Q: The target is a serine/threonine-protein kinase from Mesangiospermae, with this sequence: MLGIPKNQEAPPTPQHPLSPMGDACLRMDLTAIHQILVMAHYKDDEGTNELSFQEWTQQMRDMLEARKRGDFAFRDKDFRTAIDCYSQFIDVGTMVSPTVYARRSLCYLLCDQPDAALRDAMQAQCVYPDWPTAFYMQSVALAKLDMHQDAADMLNEATGLEEKKQKGGRGS

The starting binder is: SLKKLAEILMNFAEEYAKADSIKEEIRAYRKLIREYRKLIRESPEMAPMVEVLIMATEFLIEDLEEIAN

Predicted starting complex, target first:
Amino acid sequence: MLGIPKNQEAPPTPQHPLSPMGDACLRMDLTAIHQILVMAHYKDDEGTNELSFQEWTQQMRDMLEARKRGDFAFRDKDFRTAIDCYSQFIDVGTMVSPTVYARRSLCYLLCDQPDAALRDAMQAQCVYPDWPTAFYMQSVALAKLDMHQDAADMLNEATGLEEKKQKGGRGS
Amino acid sequence: SLKKLAEILMNFAEEYAKADSIKEEIRAYRKLIREYRKLIRESPEMAPMVEVLIMATEFLIEDLEEIAN
Repeated sequence: MLGIPKNQEAPPTPQHPLSPMGDACLRMDLTAIHQILVMAHYKDDEGTNELSFQEWTQQMRDMLEARKRGDFAFRDKDFRTAIDCYSQFIDVGTMVSPTVYARRSLCYLLCDQPDAALRDAMQAQCVYPDWPTAFYMQSVALAKLDMHQDAADMLNEATGLEEKKQKGGRGS
Repeated sequence: SLKKLAEILMNFAEEYAKADSIKEEIRAYRKLIREYRKLIRESPEMAPMVEVLIMATEFLIEDLEEIAN
């Protein structure tokens, strides 16, 4: 999955155009390298000075640490703390993870907040559309909201995706 | 150097675009990590930046492994 922004404004030059990455390499400017790093799922909304990049990498470290703390709290069944930690990960936003959304969704279900769980399950689906877990979690949340036809529809989607997964891979 | 990092990222983007499965995506990310580590050996002054890129890429692999389950 690539969250890489496209160059959407400039028309190609009259000569044989280079890809955005090829142009960045010819210019060797730090703005283009920053955009390439964003294409590799690293986000930075600052310029290209050394102090700015060090702050960006610290945000990245803090975000990854928040995920690990959330996973620990989740295994400890401290679902409120897990929600807080996963929210810290998502609020930083430097990386987008379908599994963080799915885990926060599950925590919301376990805390009897099915509307928040549904929103997070939908976000997990948006990030990774072919993941059966995202549809299962939507189904469970919809059922808790008394939206039973919608829940059945999502269960059918999940089942269909699992059938593709079964045919394309090995069980483990 | 930044020029070498851009080359690494260009090669990764080509390989990632060809990937048709989670296994192939993970393979591309693991190759990227190997290239990052090679860059640190050749240009140790870049280590603070490139180590964060390695950590983030390892996290992406963990995510994909959980999804592939």

A: All structures and binding effects here, however plausible, are computed rather than measured.

Q: Is the binder variant with E25A and D63F worth synthesizing for tighter binding?

A: No, it is predicted to bind far worse, so the starting design remains the current lead. Binder D63, in helix 3, forms a salt bridge with target R67 and hydrogen bonds with target S97 and T99, which phenylalanine cannot do. The variant has no reliable modelled placement. Binder E25, in helix 2, makes no lasting contact, so D63F is the likelier cause.

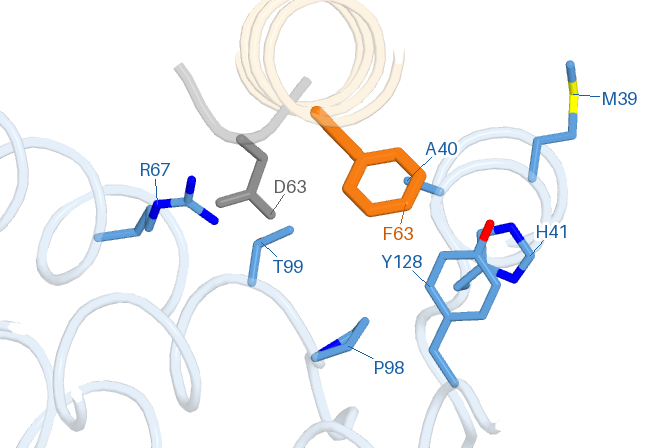
D63F near target R67, P98 and T99, with the old side chain gray, the new one orange and target residues blue. Here and below, any dashes link polar atoms that lie close in one sampled model; the text counts only contacts that most of the models share.

Q: True or false: M10L with L60R strengthens binding.

A: True, predicted binding improves, and this becomes the current lead. In helix 3, binder R60 keeps leucine's packing against target M95, adding a salt bridge to target D44 and hydrogen bonds to the target backbone at H41 and V96. In helix 1, M10L trades packing on target M21 for a graze of G22. The binder shifts, and its Y16, Y36 and V52 gain contacts. Arginine plausibly helps, though both substitutions arrive together.

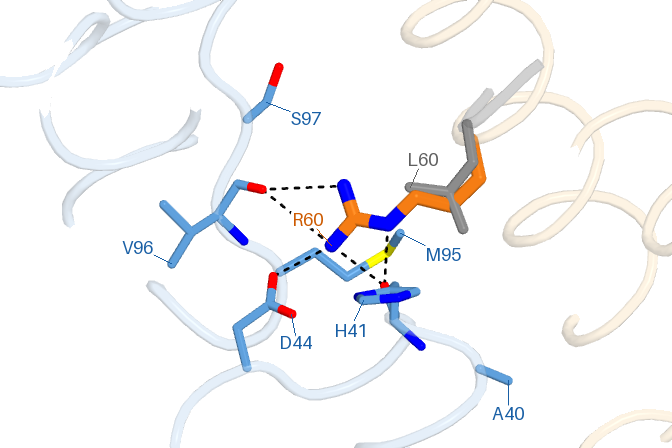
L60R with target H41, D44, M95 and V96.

Q: Does the variant with V52A and I67Y enhance binding?

A: No, it greatly reduces predicted binding and is dropped. Both positions lie in helix 3. Binder V52 rests against target W56, T57 and M60, whereas alanine only skims that region. Binder Y67 retains target Y128 and W131 but loses packing on P98 and a backbone hydrogen bond to K165. Either substitution could be responsible.

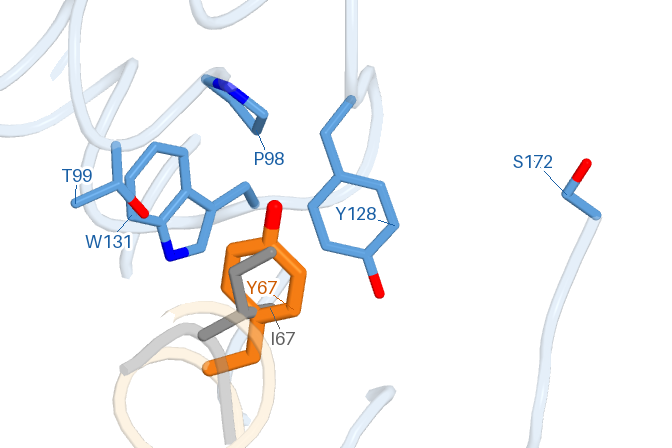
I67Y with target P98, Y128 and W131.

Q: What is the expected affinity change for R60M?

A: A predicted decrease, so arginine stays. Methionine packs against target Y42 and M95 but cannot reproduce the salt bridge to target D44 or the hydrogen bonds to the backbone. Binder V52 and T57 also lose packing as the binder moves. This suggests that arginine's charged tip matters.

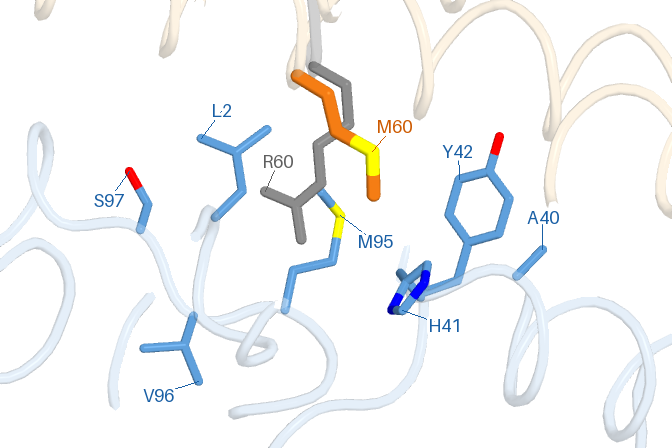
R60M with target H41, Y42, M95 and V96.

Q: Is the variant with L9W and F59I stronger or weaker than the current lead?

A: Much weaker, by prediction, so neither is kept. In helix 1, binder W9 keeps leucine's contact with target I36 and adds L37. In helix 3, binder F59 lies against target L64, R67, F89, M95 and S97, and isoleucine loses F89 and S97. Binder F12, Y16 and Y36 lose contacts too. Both altered shapes may disturb the fit.

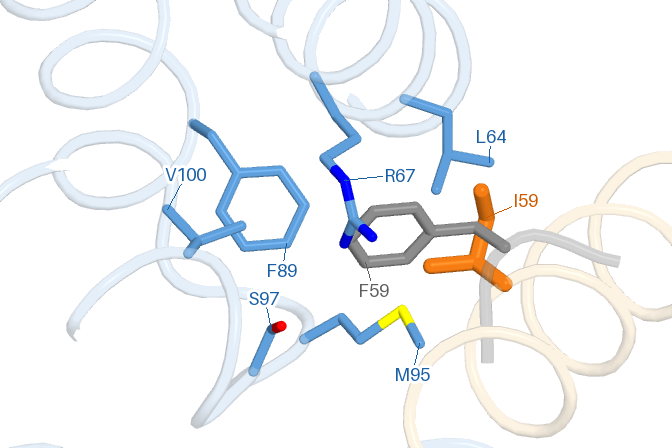
F59I with target L64, R67, F89 and M95.

Q: Does L9F with L32W weaken binding?

A: Yes, it is predicted to, and the current lead stands. Binder F9 leaves target I36 for I33 and L37. In helix 2, binder L32 grazes target Y42, while tryptophan finds no stable partner. Binder Y36, L53 and T57 lose contacts with target Y42, suggesting that the added bulk unseats the helices.

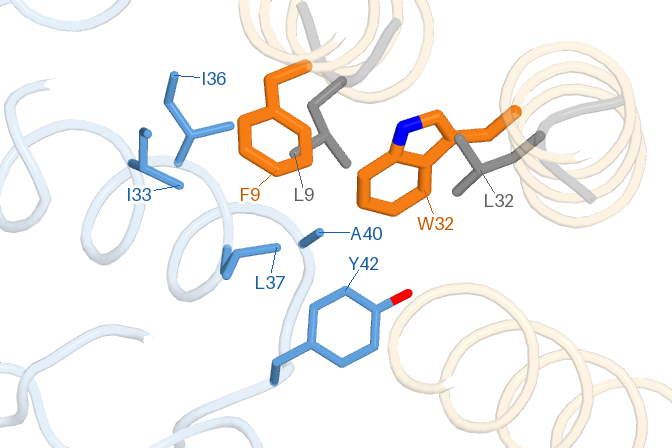
L9F and L32W with target I33, I36, L37 and Y42.

Q: Is F59Q worth synthesizing if I want tighter binding?

A: No, it is expected to bind worse, so phenylalanine stays. Glutamine still meets target L64, R67 and M95 but, like isoleucine, misses F89 and S97. The shifted binder gains contacts with target I33 and R61 while losing others with Y42. A broad aromatic ring seems to suit this patch better.

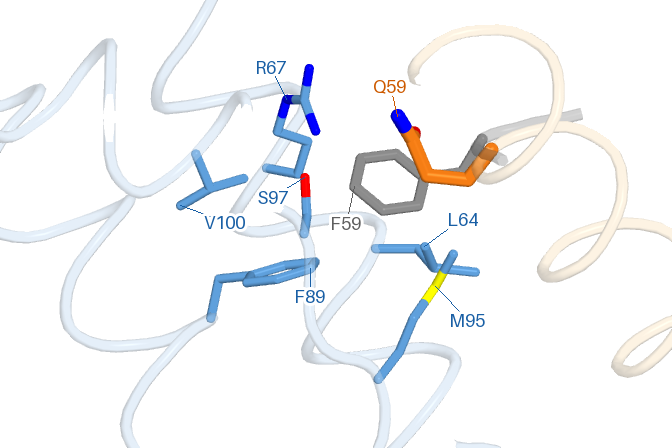
F59Q with target L64, R67, F89 and S97.

Q: True or false: combining A19T, I22V, L53A and D63F strengthens binding.

A: False; predicted binding gets far weaker, and none is retained. No dependable placement emerges, so the new contacts are unknown. In the current lead, loop residue A19 has no regular partner, I22 in helix 2 brushes target Y128, and L53 in helix 3 sits against target Y42 and W56. Losing binder D63's polar bonds is again a suspect, though not isolated.

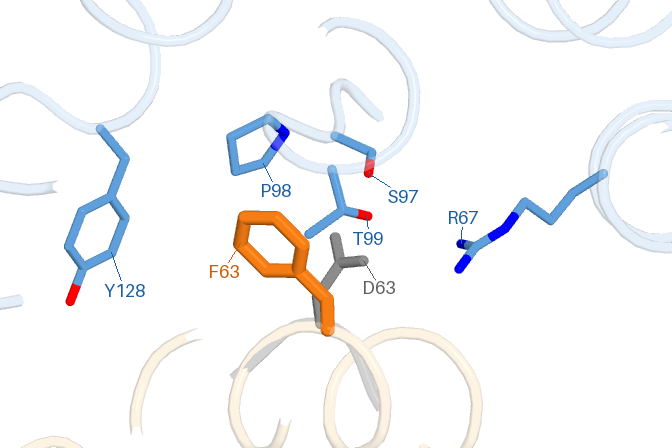
D63F, overlaid on the earlier design's pose, with target R67, S97 and T99.

Q: Does L9F alone enhance binding?

A: No, it reduces predicted binding, so leucine stays. The ring reaches target M21, Q35 and M39 as well as I36, but the binder moves, and its Y16, Y36 and L53 lose contacts with target H41 or Y42. Extra local packing apparently comes at a cost elsewhere.

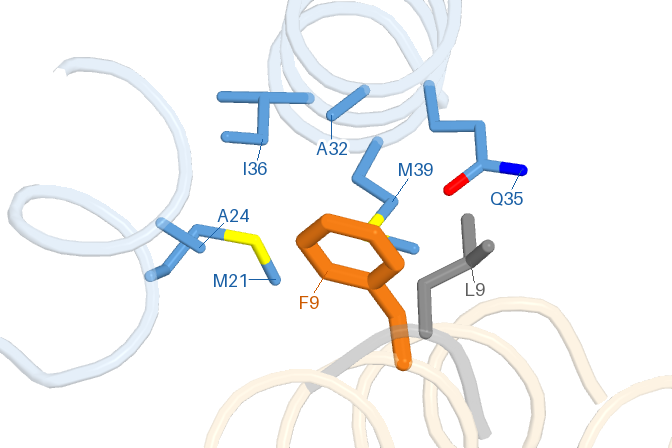
L9F with target M21, Q35, I36 and M39.

Q: What affinity change is expected for Y16F?

A: A predicted increase, making this the current lead. Binder Y16, in helix 1, leans on target H41, while phenylalanine, lacking the hydroxyl, has no persistent contact. The binder resettles: its A56 exchanges target M60 for L64, its Y36 and V52 lose contacts, and its E62 approaches the similarly charged target D71. These contacts do not explain the gain.

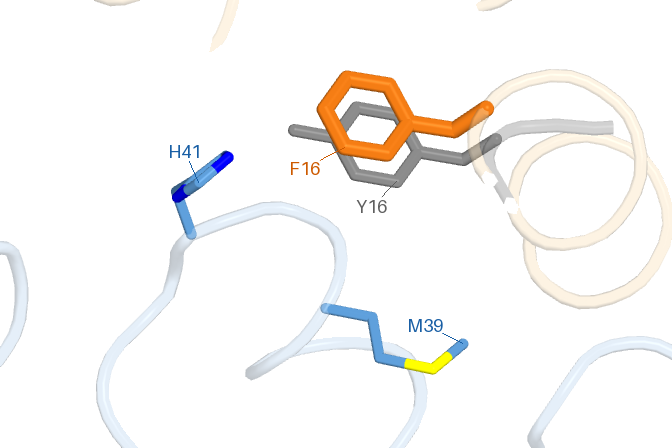
Y16F with target M39 and H41.

Q: Is the variant with L9H and E14D a stronger or weaker binder than the current lead?

A: Far weaker in the predictions, so it is set aside. Binder L9 now nestles against target I36 and L37, whereas histidine only grazes I33 and L37. Binder position 14, also in helix 1, has no lasting contact either way. A polar ring probably suits this hydrophobic patch poorly, though E14D could also destabilize the helix.

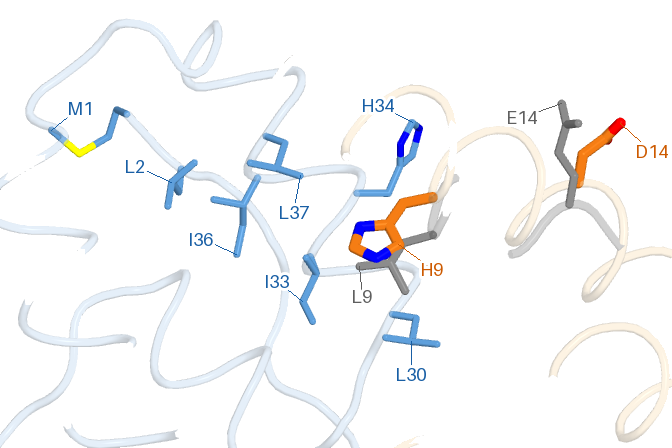
L9H and E14D with target I33, I36 and L37.

Q: Does D63N with I67L weaken binding?

A: Yes, predicted binding falls sharply, and both are discarded. Binder N63 keeps the hydrogen bonds to target S97 and T99 but, being neutral, loses the salt bridge to R67. Binder L67 retains target Y128 and W131 and adds P98. The missing charge is the likelier explanation, although leucine's shape may contribute.

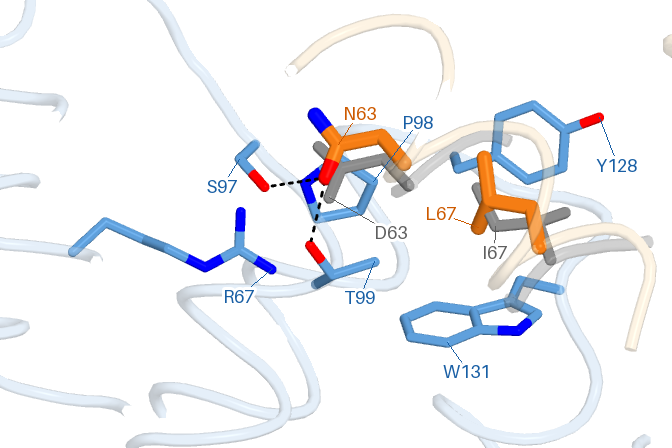
D63N and I67L with target R67, T99, Y128 and W131.

Q: Is A6I worth synthesizing for tighter binding?

A: No, its computed binding is worse, so the current lead stands. In helix 1, binder A6 hardly reaches target I36, while isoleucine packs against target C25 and L26. Binder F59 gains packing and binder A56 loses target L64. The contacts offer no clear reason for the decline.

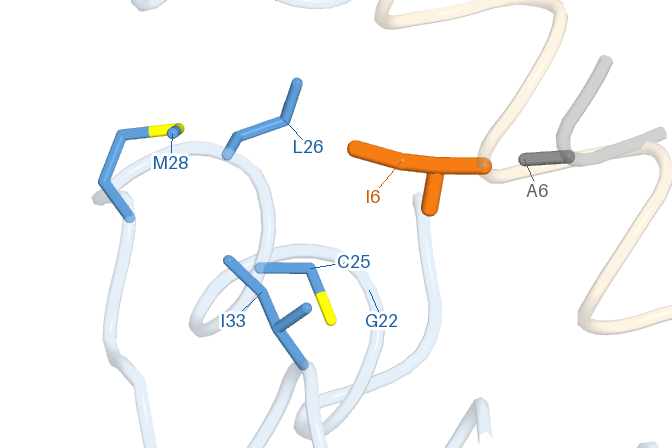
A6I with target C25, L26 and M28.

Q: True or false: I22Y strengthens binding.

A: False; modelled binding gets much weaker, so isoleucine stays. Tyrosine turns a glancing contact with target Y128 into packing and a hydrogen bond, but the binder shifts and its A56 leaves target L64. The larger ring may disturb the overall fit, though the contacts hardly explain so large a loss.

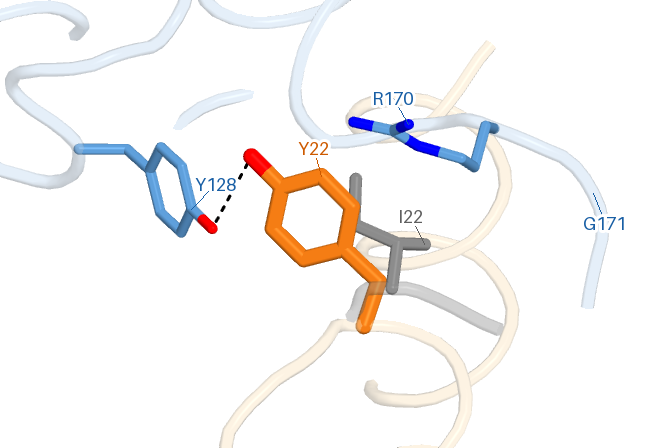
I22Y with target Y128, R170 and G171.

Q: Does the variant with A6M and F59E enhance binding?

A: No, it strongly reduces predicted binding and is not kept. A6M merely swaps a faint contact with target I36 for one with L37. Binder F59 packs against target L64 and R67; glutamate meets L64 and M95 and forms a salt bridge with R67. That bridge may not repay the cost of placing a charge on a partly hydrophobic surface, though A6M could share the blame.

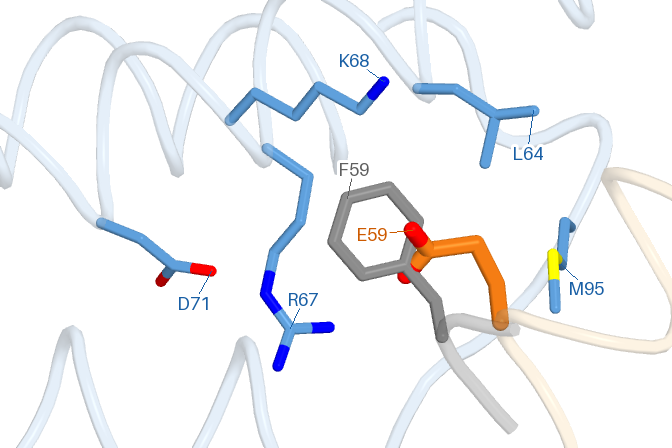
F59E with target L64, R67 and M95.

Q: What is the expected affinity change for L53F?

A: A predicted decrease, so leucine remains. In this background, neither side chain at binder position 53 touches the target consistently. The binder shifts, perhaps to accommodate the ring, but direct contacts give no explanation.

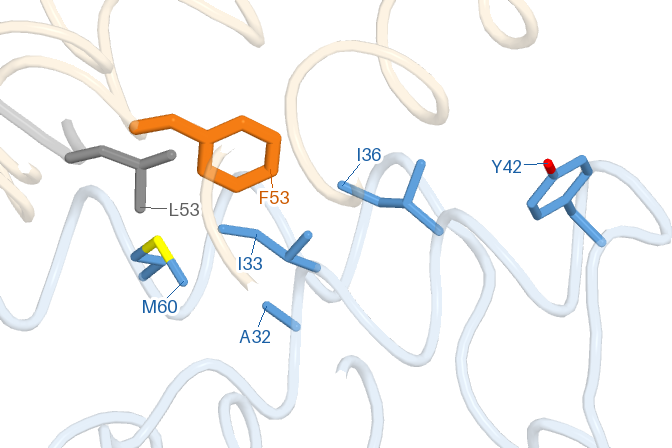
L53F with target I36, Y42 and M60.

Q: Is the variant with A6I, A17Q, D20E and E25Q stronger or weaker than the current lead?

A: Stronger, by prediction, and all are carried forward. Binder I6 packs against target L18, C25 and L26, where alanine only brushed I36, and binder A56 gains target M95. Binder positions 17 in helix 1, 20 in a loop and 25 in helix 2 have no stable target contact before or after. Since A6I alone fares worse, one or more of these probably helps indirectly, perhaps through helix stability or charge.

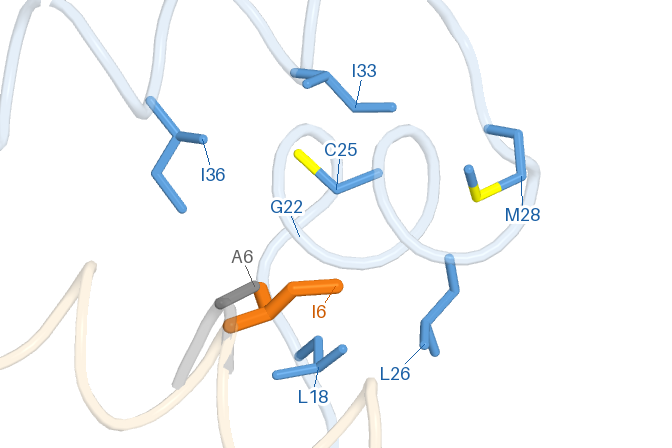
A6I with target L18, C25 and L26.

Q: Which design is best overall?

A: This latest one, predicted to bind far better than the start, with a confidently modelled interface. It carries A6I, M10L, Y16F, A17Q, D20E, E25Q and L60R.

Its sequence is: SLKKLIEILLNFAEEFQKAESIKEQIRAYRKLIREYRKLIRESPEMAPMVEVLIMATEFRIEDLEEIAN

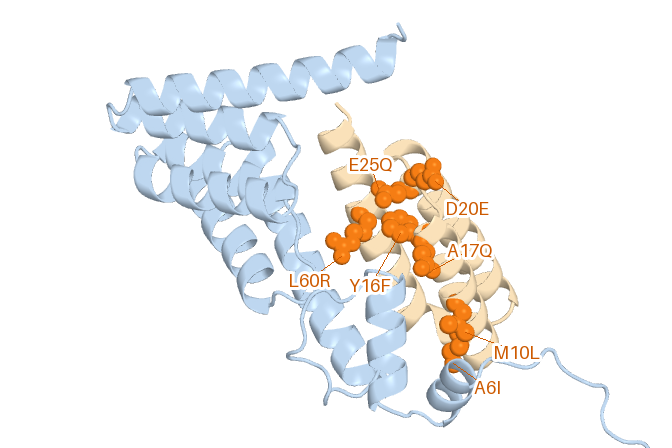
The final complex, with the target pale blue, the binder pale orange and side chains that differ from the start as orange spheres.

Q: What does this target want from a binder?

A: The predictions favor an interface carried mainly by helix 3, mixing charged anchors with hydrophobic packing. They favor arginine at binder position 60, for target D44 and the nearby backbone, and aspartate at 63, for target R67, S97 and T99. Phenylalanine suits position 59, against target L64 and R67. Valine at 52, against target T57 and M60, and isoleucine at 67, against target Y128 and W131, look worth keeping, though these two, like 63, change only in combinations.

On helix 1, they favor leucine at 9, against target I36, and phenylalanine over tyrosine at 16. Isoleucine at 6, facing target C25 and L26, is favored only alongside A17Q, D20E and E25Q.

They disfavor removing the charge at 60 or 63, replacing the ring at 59, and introducing aromatic rings at 9, 22 or 53. A new local contact often fails to improve predicted binding when the rest of the binder moves with it.